The binder in this run covered a patch of beta sheet on a FecR domain-containing protein from Pseudomonadota. It is a surface where hydrophobic side chains mingle with arginine and lysine, and where exposed backbone can pair with an incoming strand. Every structure and binding effect described here was computed, and none was measured.

The target sequence: MKRLFLPLCVGFGLTLSTAPFADDSVIGYIKTSTDETAIIEAGNKSKAGLGSAVHVGDIIKTDANGSAGLTLKDNTVLSIGPNTELKIEAYQFLPEQDRLELNASLLSGTLHYISGVIAKLKPEAVRLNTPTGVIAVRGTRFLVKIAE

The starting 72-residue minibinder: QNEIRVKLTGDIEELFIYNPEGYPVKYYKKGGKEIEIDPEKFFEKLEEWEKENPGKEPTLDDLRKIYEEIRQ

This is the structural model for those sequences.
């Protein structure tokens, strides 16, 4: 004979349905970072850690001992070294709607760029800016250091 | 195929360009010209570095040191 046949599932299911709204504006995630890595979002500085979400307009910043790597939803990899400031200016990855864009600015420091699906489908949709120029290297990987 | 549109600006101090297999094949330093990298020698040294540094990405300094070792 069973003493229980009932009340089991009540409270559990409800908590899952009250989860926070999913934020479809997330464009990628921090995959590696050191303690001295920050994300600046709308002027608010926070520590970047493994799994930190990245949005358009975010600045990822490292100090002299810092490094970080982020992977965007199209599998673009952006890895930054010490004394680096990288801003994500624009991003779209909706290939079924022909909405493909990656625009980032390397304001200082070093960047290791590995192309993803956006660059494969539409190389001209990828723009990597420096303070005085644009880097446009189709279907490739590069590591660049710029002067402050 | 690999085009660098900003190599003529004053911003770029150093640049490594990789082939599709993920090995550096060109090096640029401000004030100089693009230099071809011996991919076989670089691959051997980079592979040694990766075994000693599992799970890490080489920094610019790491790659520059490898480049300087093999160019001699």
């Amino acid at each position: 004979m069973k003493r229980l046949f009932l009340p089991l599932c009540v409270g559990f299911g409800l908590t899952l349905s009250t989860a926070p709204f999913a934020d479809d504006s997330v464009i990628g995630y921090i995959k590696t970072s050191t303690d001295e890595t920050a994300i600046i979002e709308a002027g608010n500085k926070s520590k970047a850690g493994l799994g930190s979400a990245v949005h358009v307009g975010d600045i990822i910043k490292t100090d002299a001992n810092g490094s970080a790597g982020l992977t965007l939803k199209d599998n673009t990899v952006l890895s930054i070294g010490p004394n680096t400031e990288l801003k994500i200016e624009a991003y779209q990855f909706l290939p079924e709607q022909d909405r493909l864009e990656l625009n980032a600015s390397l304001l200082s420091g070093t960047l290791h760029y590995i192309s993803g699906v956006i660059a494969k489908l539409k190389p001209e949709a990828v723009r990597l800016n420096t303070p005085t120029g644009v880097i446009a290297v189709r279907g490739t990987r590069f590591l660049v250091k710029i002067a402050e | 195929q690999n085009e660098i549109r900003v190599k003529l600006t004053g911003d770029i101090e150093e640049l490594f360009i990789y082939n599709p297999e993920g090995y550096p094949v060109k090096y640029y330093k401000k004030g100089g010209k693009e230099i071809e990298i011996d991919p076989e020698k670089f691959f051997e040294k980079l592979e040694e570095w990766e075994k000693e540094n599992p799970g890490k990405e080489p920094t610019l300094d790491d790659l520059r040191k490898i480049y300087e070792e093999i160019r001699q």

Residues numbered above 100 belong to the target, and the rest to the binder. At the outset, the binder's second strand paired with the target's backbone, E13 and E14 with K145, F16 with L143, and Y18 with R141. Binder I12 and L15 rested against V144, and L60 reached over from the second helix to L143 and K145.

A script chose the swaps, making each design from the best one so far, the incumbent.

## Design 1: R5->E and E57->L

R5, on the binder's first strand, lay against target A136, while E57 sat in a loop with no steady contact. With R5->E and E57->L, the binder was predicted to bind worse. E5 formed a salt bridge and a backbone hydrogen bond with R138, and L57 found no partner. The new contacts looked helpful and did not explain the decline.

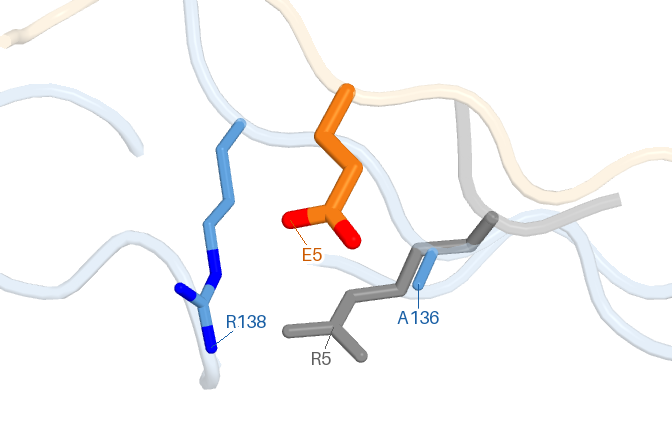
R5->E near target A136 and R138 in overlaid binders, with the old side chain gray, the new one orange and target residues blue. Throughout, dashed lines are the polar contacts of just the one model drawn; the discussion ignores those that don't recur across predictions.

## Design 2: E3->V and K7->E

Loop residue E3 only grazed target A136, and K7, on the first strand, had no lasting contact. Together, E3->V and K7->E were computed to be strongly unfavorable. No reliable bound structure emerged, so neither swap could be singled out.

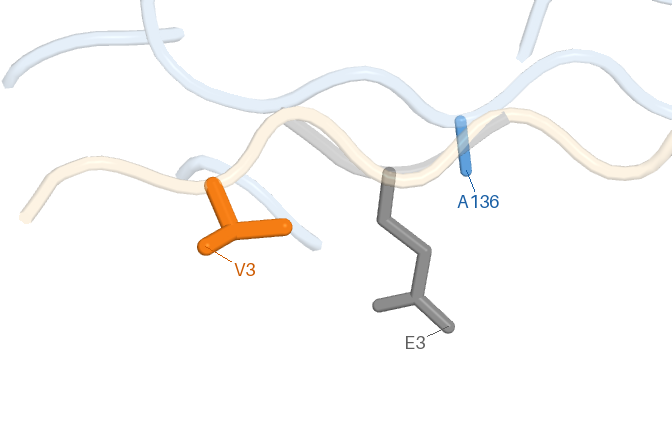
E3->V overlaid on the incumbent's pose, beside target A136.

## Design 3: R5->E and I35->L

Here R5->E replaced the arginine resting on target A136, and I35->L altered a loop residue with no steady hold on the target. The design was predicted to bind far worse. Its placement was too uncertain to reveal a cause.

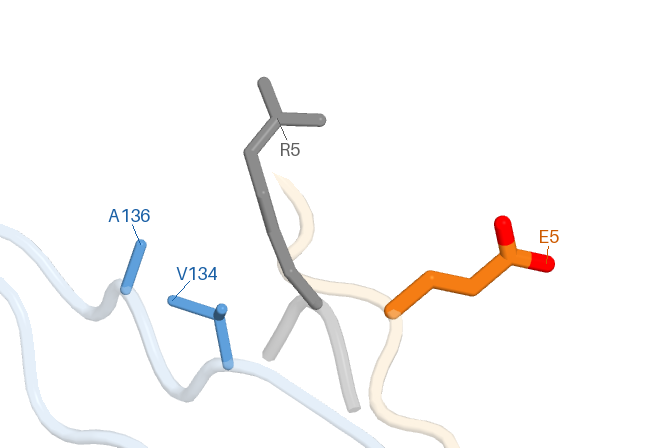
R5->E overlaid on the incumbent's pose, with target V134 and A136.

## Design 4: Y18->W and E57->L

Y18 paired with the backbone of target R141 and leaned on R141 and F142, while E57 had no stable partner. Combining Y18->W with E57->L left predicted binding about the same.

W18 kept the tyrosine's contacts, and its larger ring also reached H112 and L143. L57 met I114 and binder P58 met H112, but D11 stopped packing against T130. A broader interface did not by itself improve the prediction.

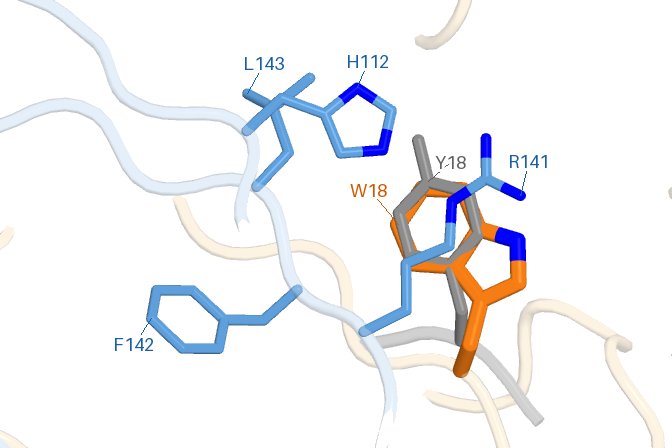
Y18->W among target H112, R141, F142 and L143.

## Design 5: I4->L and K7->E

I4->L changed a loop residue that brushed target A136, and K7->E reversed a charge with no regular target partner. The pair was computed to be very unfavorable, with no dependable pose. Both designs containing K7->E had fared this way, which cast suspicion on it without isolating it.

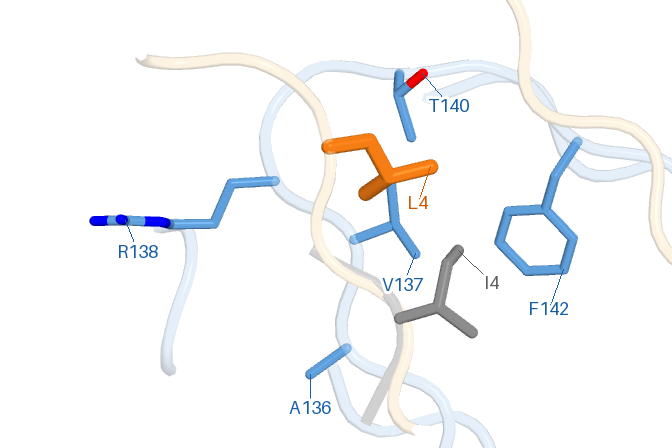
I4->L overlaid on the incumbent's pose, near target A136, V137 and R138.

## Design 6: E3->P and T9->I

Two loop residues at the fringe were swapped, E3->P beside target A136 and T9->I beside T132, each having made only glancing contact. Predicted binding was much worse, and the binder could not be placed with confidence. Proline restricts the backbone and isoleucine removes a hydroxyl, either of which might have disturbed a loop.

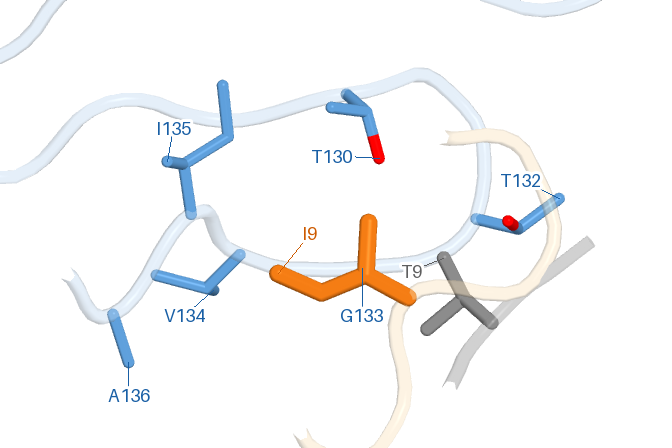
T9->I beside the target stretch from T132 to A136.

## Design 7: N2->D and F16->I

N2, in a loop, skimmed target R138 and T140. F16 sat in the paired strand, hydrogen-bonded to the backbone of L143 and resting on that leucine. N2->D with F16->I was predicted to bind far worse and gave no trustworthy complex. Isoleucine suits strands, but may have been a poor substitute for the broad aromatic ring.

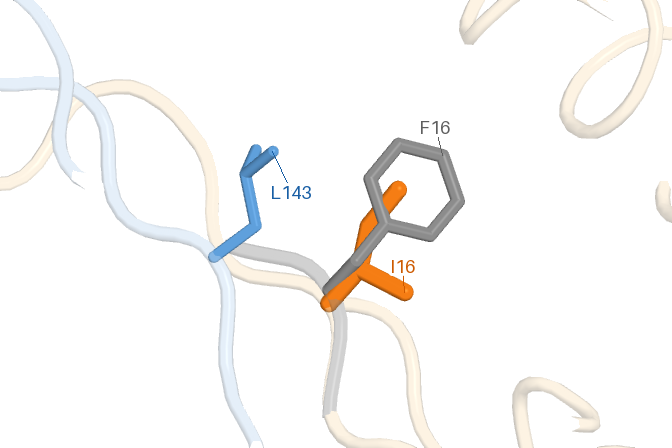
F16->I next to target L143.

## Design 8: D11->P and E13->D

Loop residue D11 hydrogen-bonded to target T130, T132 and the backbone of A147, and touched I146. E13 paired with K145 and lay against it. D11->P and E13->D were computed to be highly unfavorable, leaving no credible pose. Proline lacks both a carboxylate and a backbone NH, and aspartate is a poor strand former, so this end of the pairing may have frayed.

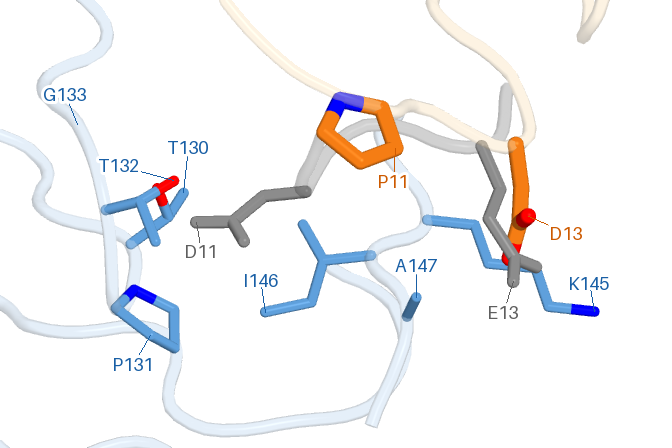
D11->P and E13->D overlaid on the incumbent's pose, near target T130, T132, K145 and A147.

## Design 9: F16->Y and Y18->E

F16->Y added a hydroxyl to the ring on target L143, and Y18->E removed the ring on R141 and F142. The binder was predicted to bind much worse, with no settled position on the target. A glutamate near R141 might look attractive, but it probably could not replace aromatic packing. The tyrosine's share was unknown.

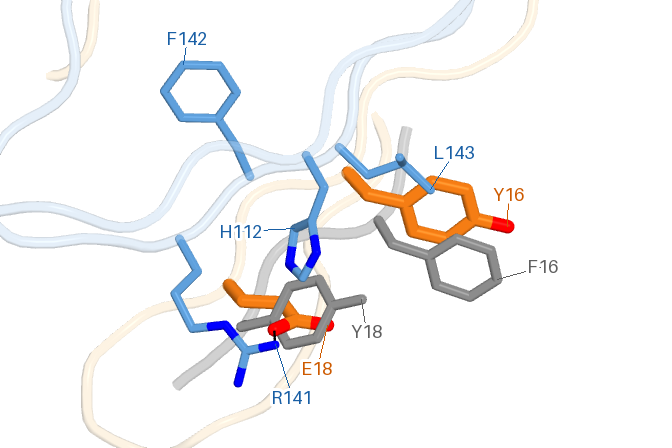
F16->Y and Y18->E with target H112, R141, F142 and L143.

## Design 10: T9->L and E13->W

T9 made slight contact with target T132, and E13 ran alongside K145. The swaps T9->L and E13->W were computed to be sharply unfavorable, and the docking was unreliable. Both traded polar side chains for larger hydrophobic ones, possibly a poor match for the threonine and lysine opposite.

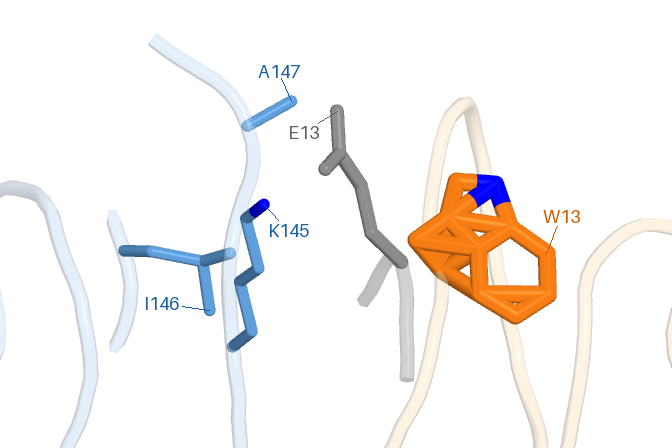
E13->W overlaid on the incumbent's pose, beside target K145, I146 and A147.

## Design 11: I17->V and E57->R

I17, on the second strand, lightly touched target R141 and F142, whereas E57 held nothing steadily. Making I17->V and E57->R gave a design predicted to bind worse. V17 kept the same faint contact and R57 made no lasting one. Added positive charge may have been unwelcome on this basic surface, though the contacts showed no cause.

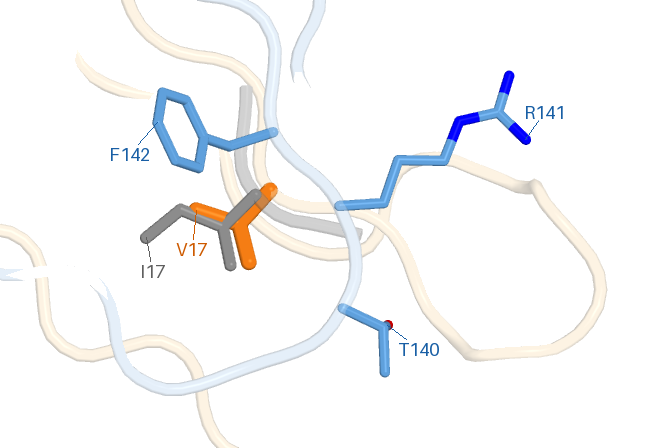
I17->V near target T140, R141 and F142.

## Design 12: V6->Y and F16->V

V6->Y enlarged a first-strand residue that grazed target I135, while F16->V shrank the one covering L143. This combination was predicted to bind far worse, and no convincing complex formed. Every replacement of F16 had now accompanied a steep drop, hinting at a close fit for phenylalanine, although a second swap was always present.

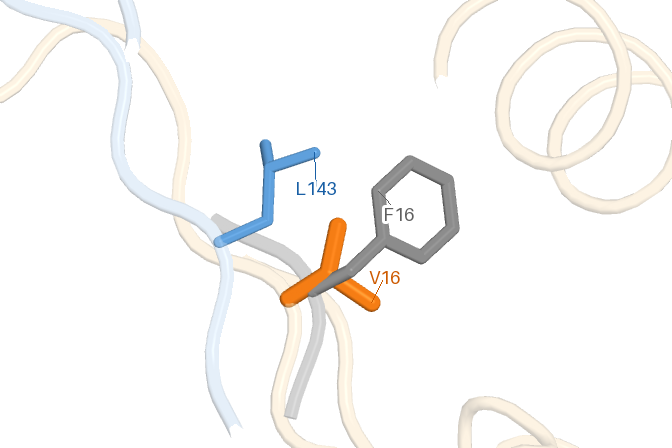
F16->V next to target L143.

## Design 13: L15->I and Y18->R

Binder L15 nestled against target F142 and V144, and Y18 against R141 and F142. L15->I together with Y18->R was computed to be heavily unfavorable, with the pose unresolved. The swap at 18 put a positive charge by R141, and that at 15 moved a branch closer to the backbone. Either could have spoiled the packing.

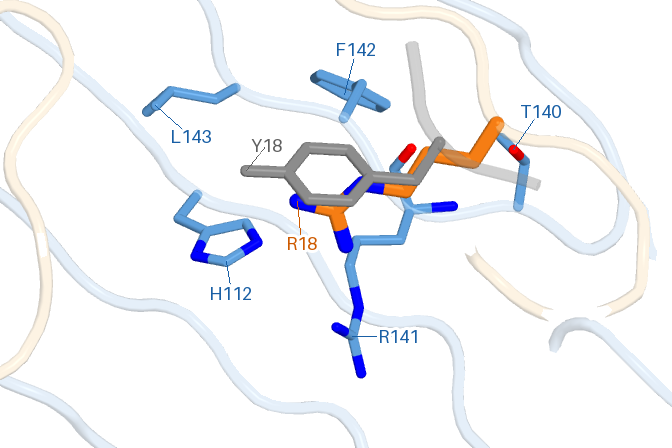
Y18->R overlaid on the incumbent's pose, with target H112, R141, F142 and L143.

## Design 14: Y18->F and L60->F

Y18->F took the hydroxyl off the ring beside target R141 and F142, and L60->F enlarged the helix residue lying on L143 and K145. The resulting binder was predicted to bind worse. Both residues kept their partners, with F18 adding L143 and F60 adding V144. Crowding around L143 was conceivable, but the contacts offered no clear explanation.

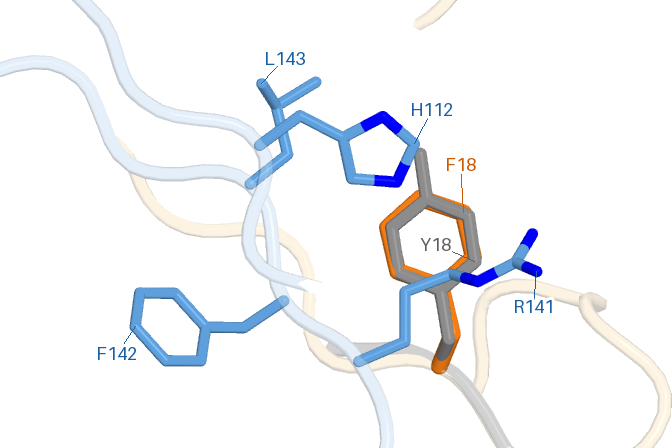
Y18->F among target H112, R141, F142 and L143.

## Design 15: N2->S and R5->E

N2 had only a faint touch on target R138 and T140, and R5 sat against A136. Pairing N2->S with R5->E was computed to be very unfavorable. Without a believable bound structure, the cause remained open.

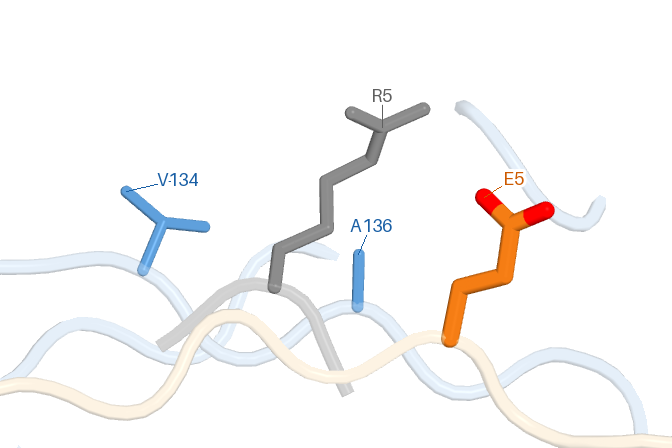
R5->E overlaid on the incumbent's pose, near target V134 and A136.

## Design 16: R5->E and I17->L

R5->E again replaced the residue on target A136, this time with I17->L at the position skimming R141 and F142. Binding was predicted to be worse. E5 lay against R138 and paired with its backbone, without a salt bridge, while L17 remained marginal. These contacts did not account for the loss.

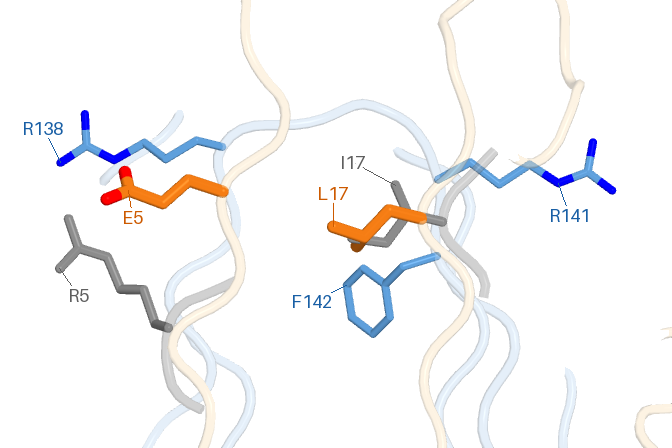
R5->E and I17->L in overlaid binders, with target R138, R141 and F142.

## Design 17: I17->V and Y23->R

I17->V trimmed the side chain brushing target R141 and F142, and Y23->R changed a third-strand residue with no steady target contact. This design was predicted to bind better and became the incumbent, carrying both swaps forward.

V17 still made only light contact and R23 made no steady one, so any benefit was probably indirect. Design 11 had also contained V17, suggesting that the accompanying swap mattered.

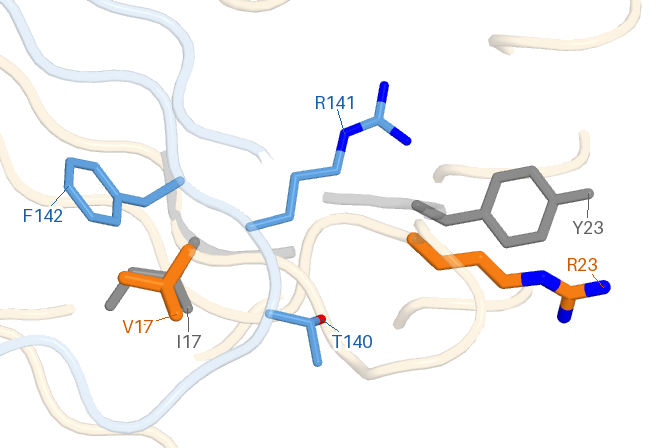
I17->V beside target T140, R141 and F142.

## Design 18: R5->E and Y18->W

In the new incumbent, R5 pressed against target R138, bringing like charges together, and Y18 still lay on R141 and F142. R5->E plus Y18->W was predicted to bind far better, and both swaps were kept.

E5 formed a salt bridge and a backbone hydrogen bond with R138. More of the first strand engaged too, with K7 pairing with A136, T9 with V134, and V6 resting on V137. W18 retained the tyrosine's contacts, reached L143 and added a backbone hydrogen bond to T140, while D11 lost hydrogen bonds to T130 and T132.

Turning repulsion into attraction plausibly helped the first strand settle. Yet R5->E had appeared only in poorer designs before, and Y18->W in a neutral one, so the gain seemed to depend on their combination, the V17 and R23 background, or both.

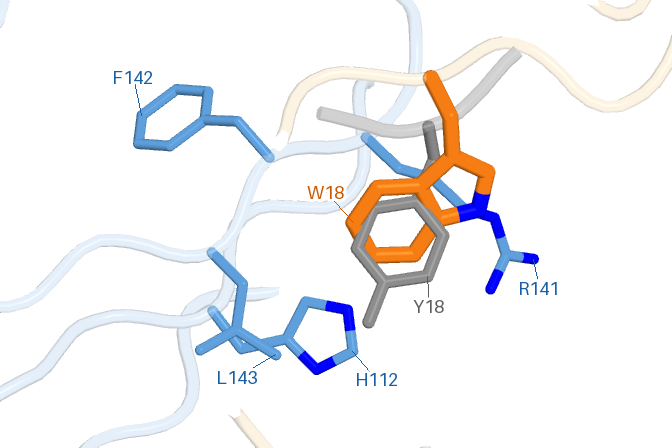
Y18->W with target H112, R141, F142 and L143.

## Design 19: V6->I and E57->K

By now V6 rested on target V137, and E57 lay against H112 and formed a salt bridge with R141. V6->I and E57->K were computed to be strongly unfavorable, and the incumbent stayed.

The binder adopted a different pose, in which I6 only grazed I135, L143 and V144 and K57 had no steady partner. Reversing the charge facing R141 was a likely cause, though the bulkier isoleucine may have contributed.

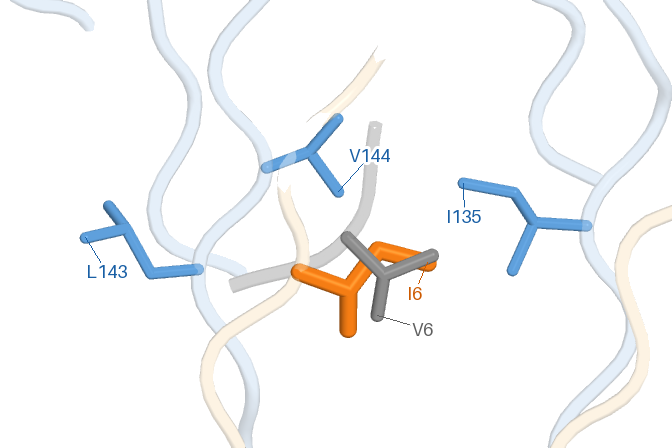
V6->I in overlaid binders, with target I135, L143 and V144.

## What this target wants

The best binder was design 18, carrying R5->E, I17->V, Y18->W and Y23->R. It was predicted to bind far better than the start, with a confidently modelled interface.

Its sequence: QNEIEVKLTGDIEELFVWNPEGRPVKYYKKGGKEIEIDPEKFFEKLEEWEKENPGKEPTLDDLRKIYEEIRQ

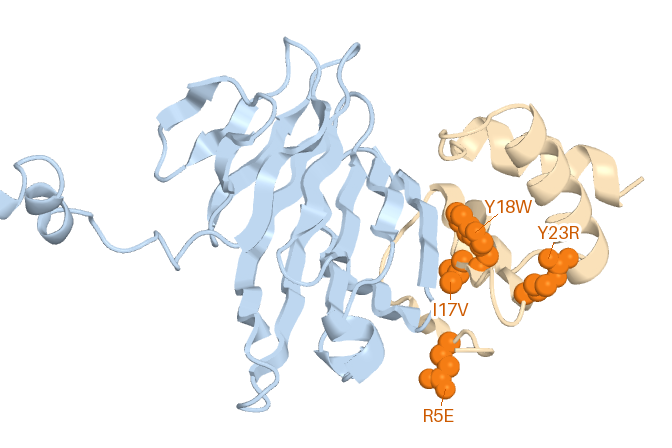
The whole final complex, with the target pale blue, the binder pale orange and side chains that differ from the start as orange spheres.

The predictions favored backbone pairing along two stretches of the target. Binder E5, K7 and T9 followed R138, A136 and V134, while E13, E14, F16 and W18 followed K145, L143 and R141.

Between those stretches, they favored medium-sized hydrophobic side chains, with V6, L8, I12, L15 and V17 covering target I135, V137, F142 and V144. Phenylalanine at 16 and leucine at 60 were best left alone, and position 18 suited a large aromatic against R141, F142 and L143. Acidic residues complemented the basic surface, with E5 at R138, E57 at R141 and E13 alongside K145.

The predictions argued against positive charge facing those arginines, charged residues at 18, and proline or bulky hydrophobics around positions 9 to 13. Because swaps always came in pairs, these preferences are inferences, and even glutamate at 5 was favored only in the right company.